# An antibody Fv against a Bacillales ATP-binding cassette domain

An arginine on one helix of the target reached toward the antibody's CDR-H3 loop and, in the starting model, hydrogen-bonded to its backbone. It belonged to an ATP-binding cassette domain-containing protein from Bacillales. Every structure and binding verdict here came from computation, not experiment.

Target sequence: HKTIEDNVAFGLKMQKVGKKKRLNAARSMLDHVGLSGFGRRFPEELSGGQQQRVALARALVANPRVLLMDEPFSALDKKKKKQR

Starting Fv: VH: QVQLVQSGAEVKKPGASVKVSCKASGYTFDLYFISWVRQAPGQGIEWMGWIFPDIRLKNYAQKVQGRVTMTTDRSTSTAYMDLRSLRSDDTAVYYCARAELDPKDQGILHFRNEVWGQGTTVTVSS VL: DVVMTQSPLSLPVTLGQPASISCRSSQSLLYINGNNYLNWFQQRPGQSPRRLIYKASNRDSGVPDRFSGSGSGTDFTLKISRVEAEDVGFYYCMQSLVNPRTFGGGTKVEIK

Residues are numbered sequentially along each chain, with binder residues marked heavy or light. The arginine was target R58. Nearby, heavy L57 and L101 lay against target L56, heavy D54 formed a salt bridge with target R53, and light I32 rested on target M14. Each mutant was compared with the parent sequence, the best design up to that point.

## CDR-H2 and the surface around target L56

Heavy R56N + light V98I left predicted binding essentially unchanged. Neither original residue had a steady contact. The pose shifted, but the asparagine only grazed target E71 and L76, and the isoleucine found no partner. Neither mutation was kept.

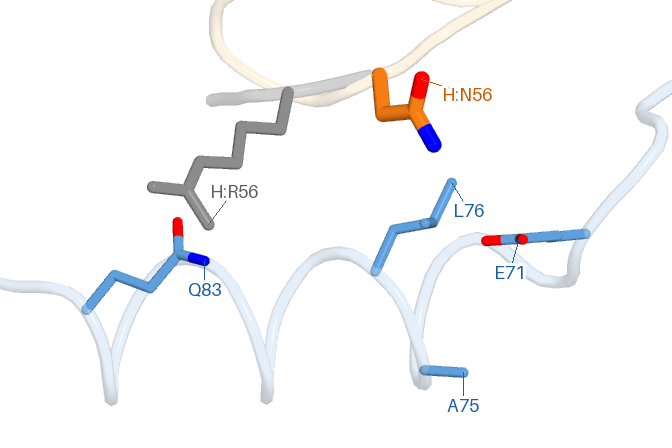
Heavy R56N near target E71, A75, L76 and Q83, with the old side chain gray, the new one orange and target residues blue. Throughout, dashed lines are the polar contacts of just the one model drawn; the text follows the consensus of the predictions, so the two can differ.

Heavy F33E + heavy L101K scored below the parent sequence. Heavy L101 had covered target A55 and L56 while its backbone bonded to target Q52, which heavy F33 brushed. The mutant could not be placed with confidence. Charged groups are costly to bury against nonpolar surface, a plausible explanation, although the two mutations were not separated.

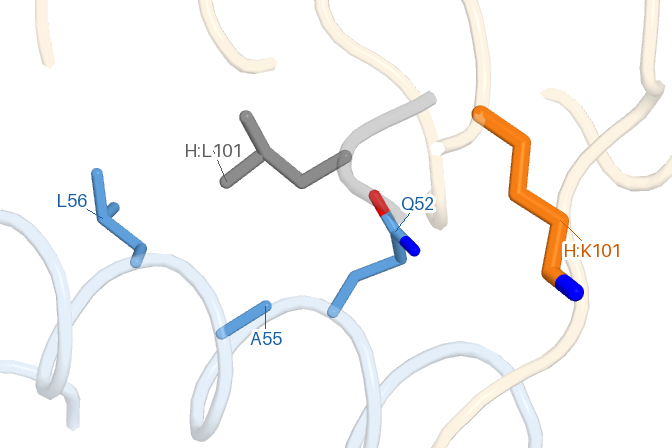
Heavy L101K, laid onto the earlier pose, beside target Q52, A55 and L56.

With heavy L57I + heavy I108P, predicted affinity increased. The leucine had contacted target L56, whereas isoleucine also reached target V33 and M69. Proline settled against target A59, which heavy I108 had only skimmed, while heavy L109 lost its contact there. A better fit of the branched side chain or a stiffer CDR-H3 could have contributed. Both mutations entered the parent sequence.

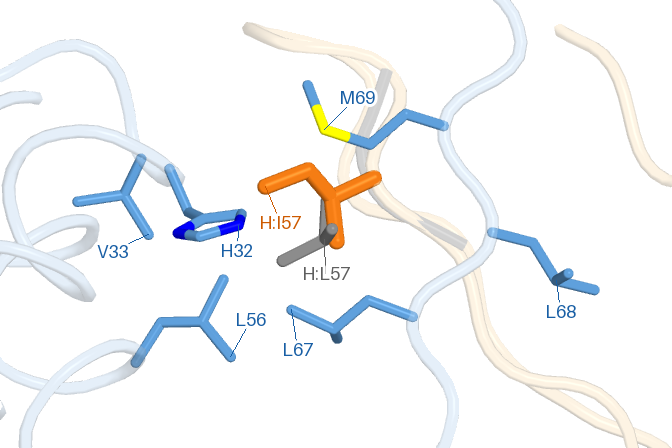
Heavy L57I near target V33, L56 and M69, with the old binder laid onto the new pose.

Heavy F33Y was computed to be unfavorable. In this parent sequence the phenylalanine lay against target L56, and tyrosine gave no reliable pose. Since the two differ only by a hydroxyl, the site probably lacked room or a hydrogen-bonding partner for that group.

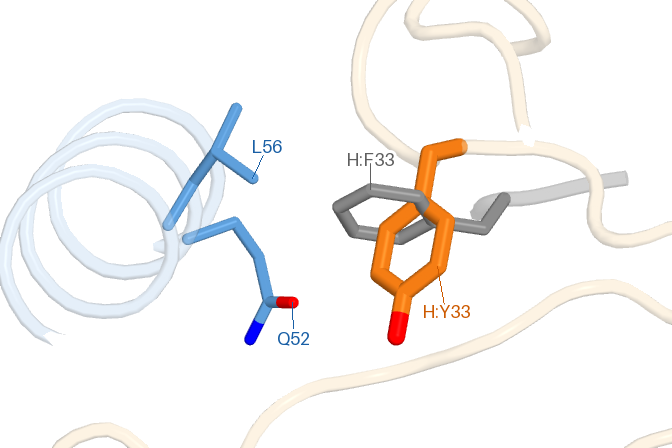
Heavy F33Y beside target Q52 and L56.

## CDR-H3 along target F10, R58 and A59

Heavy Q106L scored about level with the parent sequence and was not kept. Leucine preserved the glutamine's packing on target F10 and added target R58, while heavy L109 returned to target A59. Extra contact did not translate into a predicted gain.

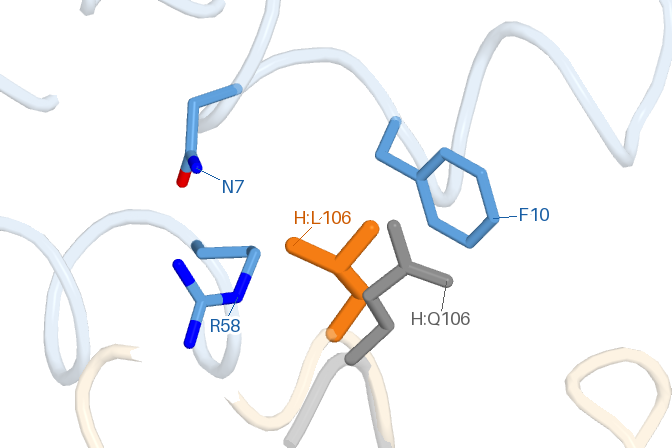
Heavy Q106L with target N7, F10 and R58.

Heavy Q106Y + heavy L109K came out behind in the prediction. Tyrosine retained target F10, extended to target R58, and both packed against and hydrogen-bonded to target N7. Lysine only skirted target A59, L60 and N63, where the leucine had no steady contact. A charge near that largely nonpolar stretch may have outweighed the new bond, but neither mutation was tested alone.

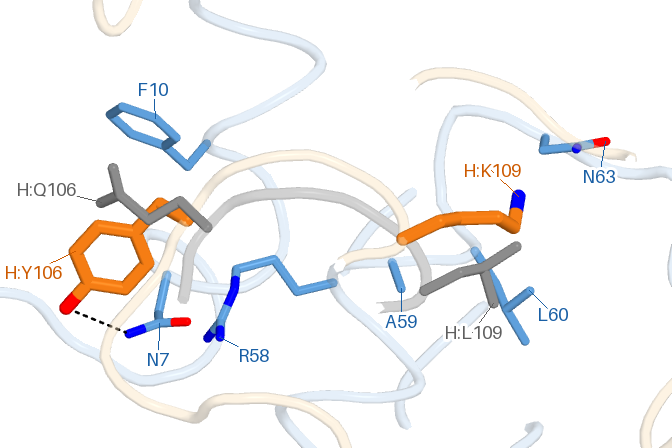
Heavy Q106Y + heavy L109K with target N7, F10, R58, A59, L60 and N63.

Predicted binding was reduced by heavy P103Y + heavy P108F. The backbone of heavy P103 had bonded to target R58, and heavy P108 had rested on target A59. No dependable pose remained. Exchanging both prolines for large aromatics may have loosened the loop, crowded the helix, or both.

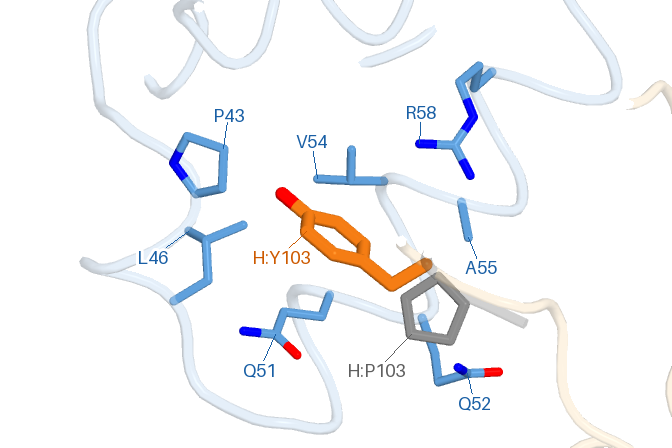
Heavy P103Y near target Q51, Q52, A55 and R58.

For heavy L101T + heavy L109Y, predicted affinity decreased, again without a convincing pose. Heavy L109 had no steady partner, but heavy L101 had covered target A55 and L56. Threonine is shorter and more polar, so lost hydrophobic packing would fit both this result and the earlier lysine. A second mutation confounded each case.

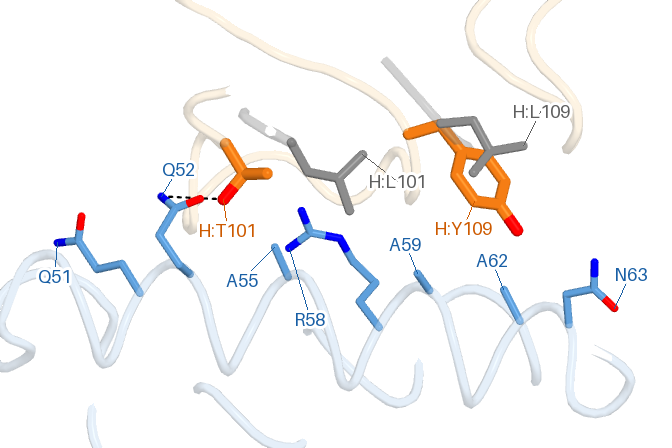
Heavy L101T + heavy L109Y near target Q52, A55, R58, A59 and A62.

## CDR-L1 and the neighboring heavy-chain loops

Light Y31T scored below the parent sequence. The tyrosine's faint contact with target G11 disappeared, although heavy L31 gained packing on target G49 and light N99 on target V66. These contacts did not readily explain the decline.

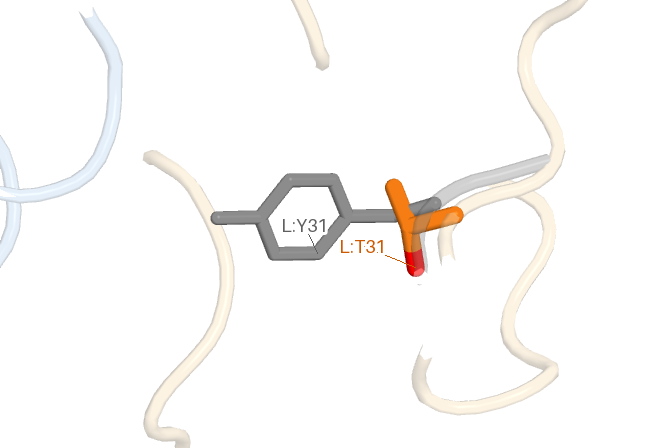
Light Y31T, with the old binder laid onto the new pose and no target residue close enough to draw.

Heavy F33Y + heavy D102A was unfavorable in the calculation. The tyrosine lost the phenylalanine's packing on target L56, and alanine only grazed target R58, to which the aspartate's backbone had bonded. Because heavy F33Y had already scored lower alone, the cost of heavy D102A remained uncertain.

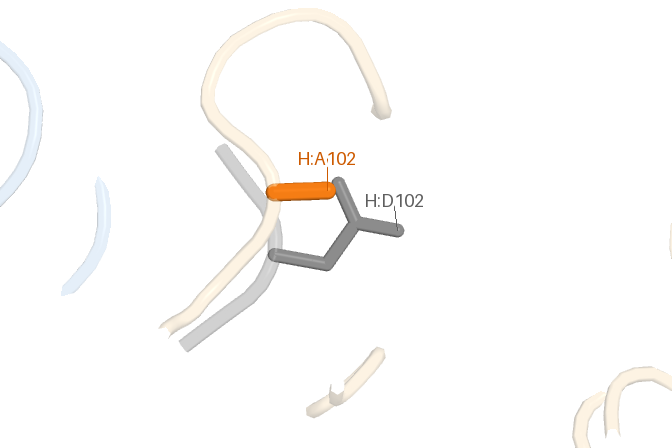
Heavy D102A, with no target residue close enough to draw.

Light Y31H left predicted binding about the same and was not adopted. Like threonine, histidine made no steady target contact, while heavy L109 regained target A59. The contrast with threonine suggested that an aromatic ring here might help support the loop.

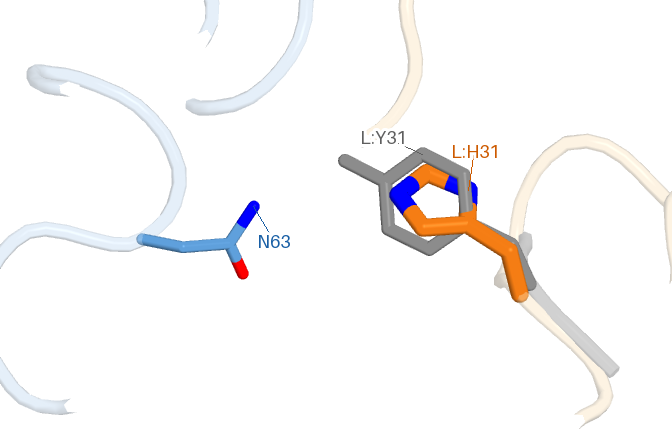
Light Y31H near target N63, with the old binder laid onto the new pose.

Light I32S came out neither ahead nor behind in the prediction, so isoleucine stayed. Serine still packed against target M14, implying that this contact did not need a large hydrophobic side chain.

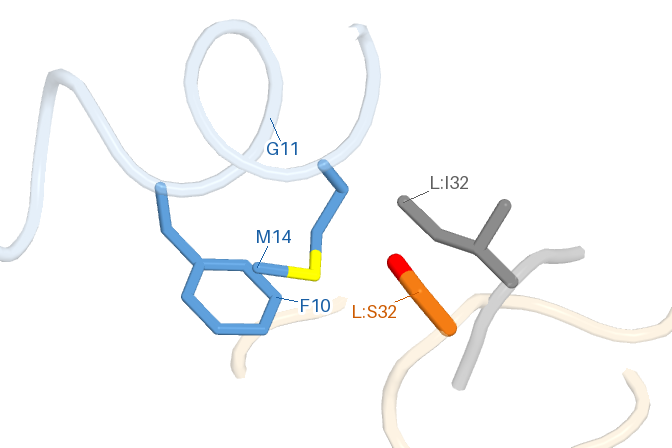
Light I32S with target F10, G11 and M14.

## Target R58 and the rim of the interface

Heavy D105N improved predicted binding and joined the parent sequence. Asparagine kept the aspartate's backbone hydrogen bond to target R58. The pose shifted, heavy L109 recovered target A59, and heavy D102 lost its backbone bond to the arginine. An acid might seem the natural partner for arginine, but this aspartate had formed no salt bridge. A neutral amide may have been cheaper to remove from water, or may have let the loop sit differently.

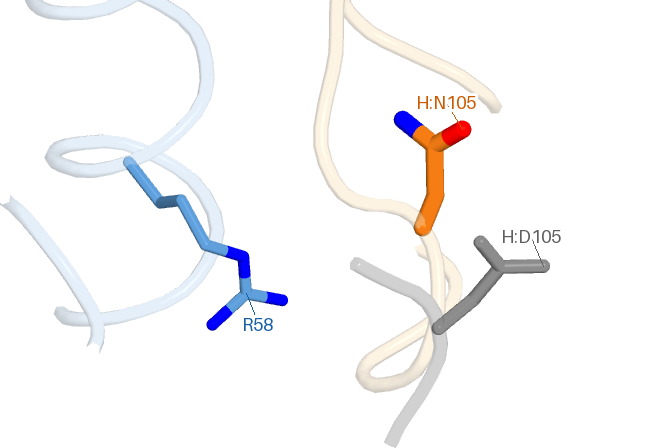
Heavy D105N beside target R58.

Heavy R56N + light R101W scored above the parent sequence, and both were carried forward. Neither position contacted the target steadily before or after, and heavy F52 lost its packing on target Q52, so direct contacts did not account for the gain. Reduced positive charge or altered loop support was possible. Heavy R56N had appeared in an earlier neutral pair, which hinted at the tryptophan without isolating it.

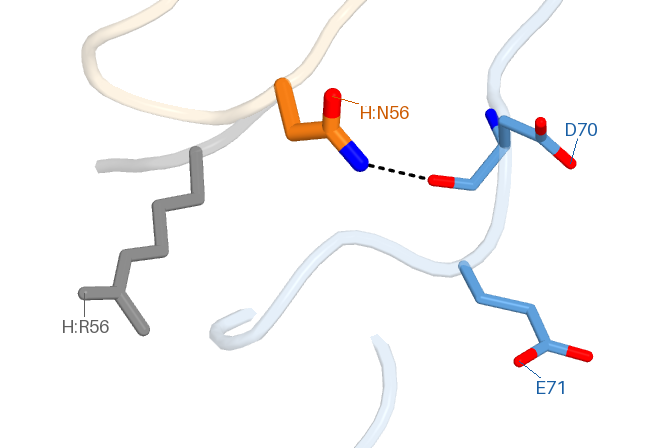
Heavy R56N near target D70 and E71.

Predicted affinity fell with heavy L31N + heavy Q106L. Asparagine packed on target G49, whereas heavy L31 had only brushed target G49 and Q52. The new leucine again added target R58 to the contact with target F10, and heavy F52 regained target Q52. Heavy Q106L had been neutral in an earlier parent sequence, casting some suspicion on heavy L31N, but the contacts offered no clear cause.

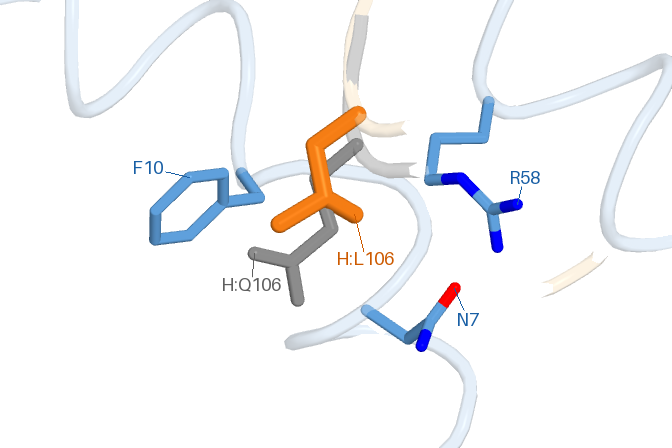
Heavy Q106L with target N7, F10 and R58.

## The complex as a whole

The best design carried heavy R56N + L57I + D105N + I108P and light R101W. It scored far above the starting Fv, with moderate confidence in the predicted interface.

Final Fv: VH: QVQLVQSGAEVKKPGASVKVSCKASGYTFDLYFISWVRQAPGQGIEWMGWIFPDINIKNYAQKVQGRVTMTTDRSTSTAYMDLRSLRSDDTAVYYCARAELDPKNQGPLHFRNEVWGQGTTVTVSS VL: DVVMTQSPLSLPVTLGQPASISCRSSQSLLYINGNNYLNWFQQRPGQSPRRLIYKASNRDSGVPDRFSGSGSGTDFTLKISRVEAEDVGFYYCMQSLVNPWTFGGGTKVEIK

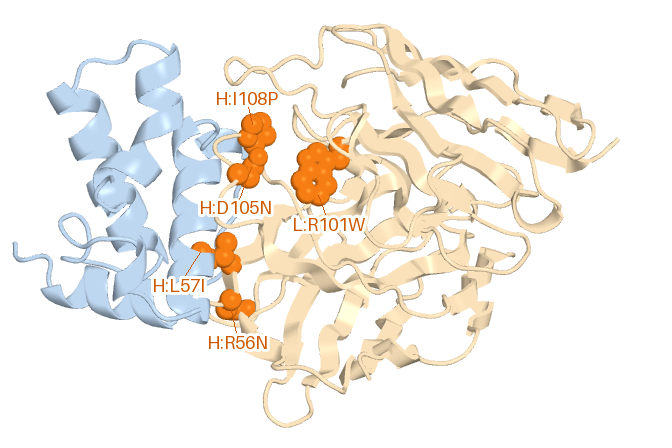
The whole final complex, with the target pale blue, the binder pale orange and side chains that differ from the start as orange spheres.

The predictions favored nonpolar cover for target L56, supplied by heavy F33, W50, I57 and L101, with heavy I55 on target V33. Beside this core, heavy D54 paired with target R53. The target's V66–D70 stretch met heavy K58, which bonded backbone to backbone with target L68 and formed a salt bridge with target D70, while heavy N59 bonded to the backbone of target V66.

Target R58 was served by backbone hydrogen bonds from heavy P103 and N105, with asparagine preferred to aspartate at the latter position. The best model retained prolines at heavy 103 and 108 and leucine at heavy 109, against target A59. Heavy 106, on target F10, accepted glutamine or leucine, light 32 tolerated serine, and light 31 favored a ring over threonine.

The clearest change to avoid was a hydroxyl on heavy F33. Paired mutations also argued, less directly, against charged or small polar residues in the core and against bulky aromatics replacing the CDR-H3 prolines or heavy L109.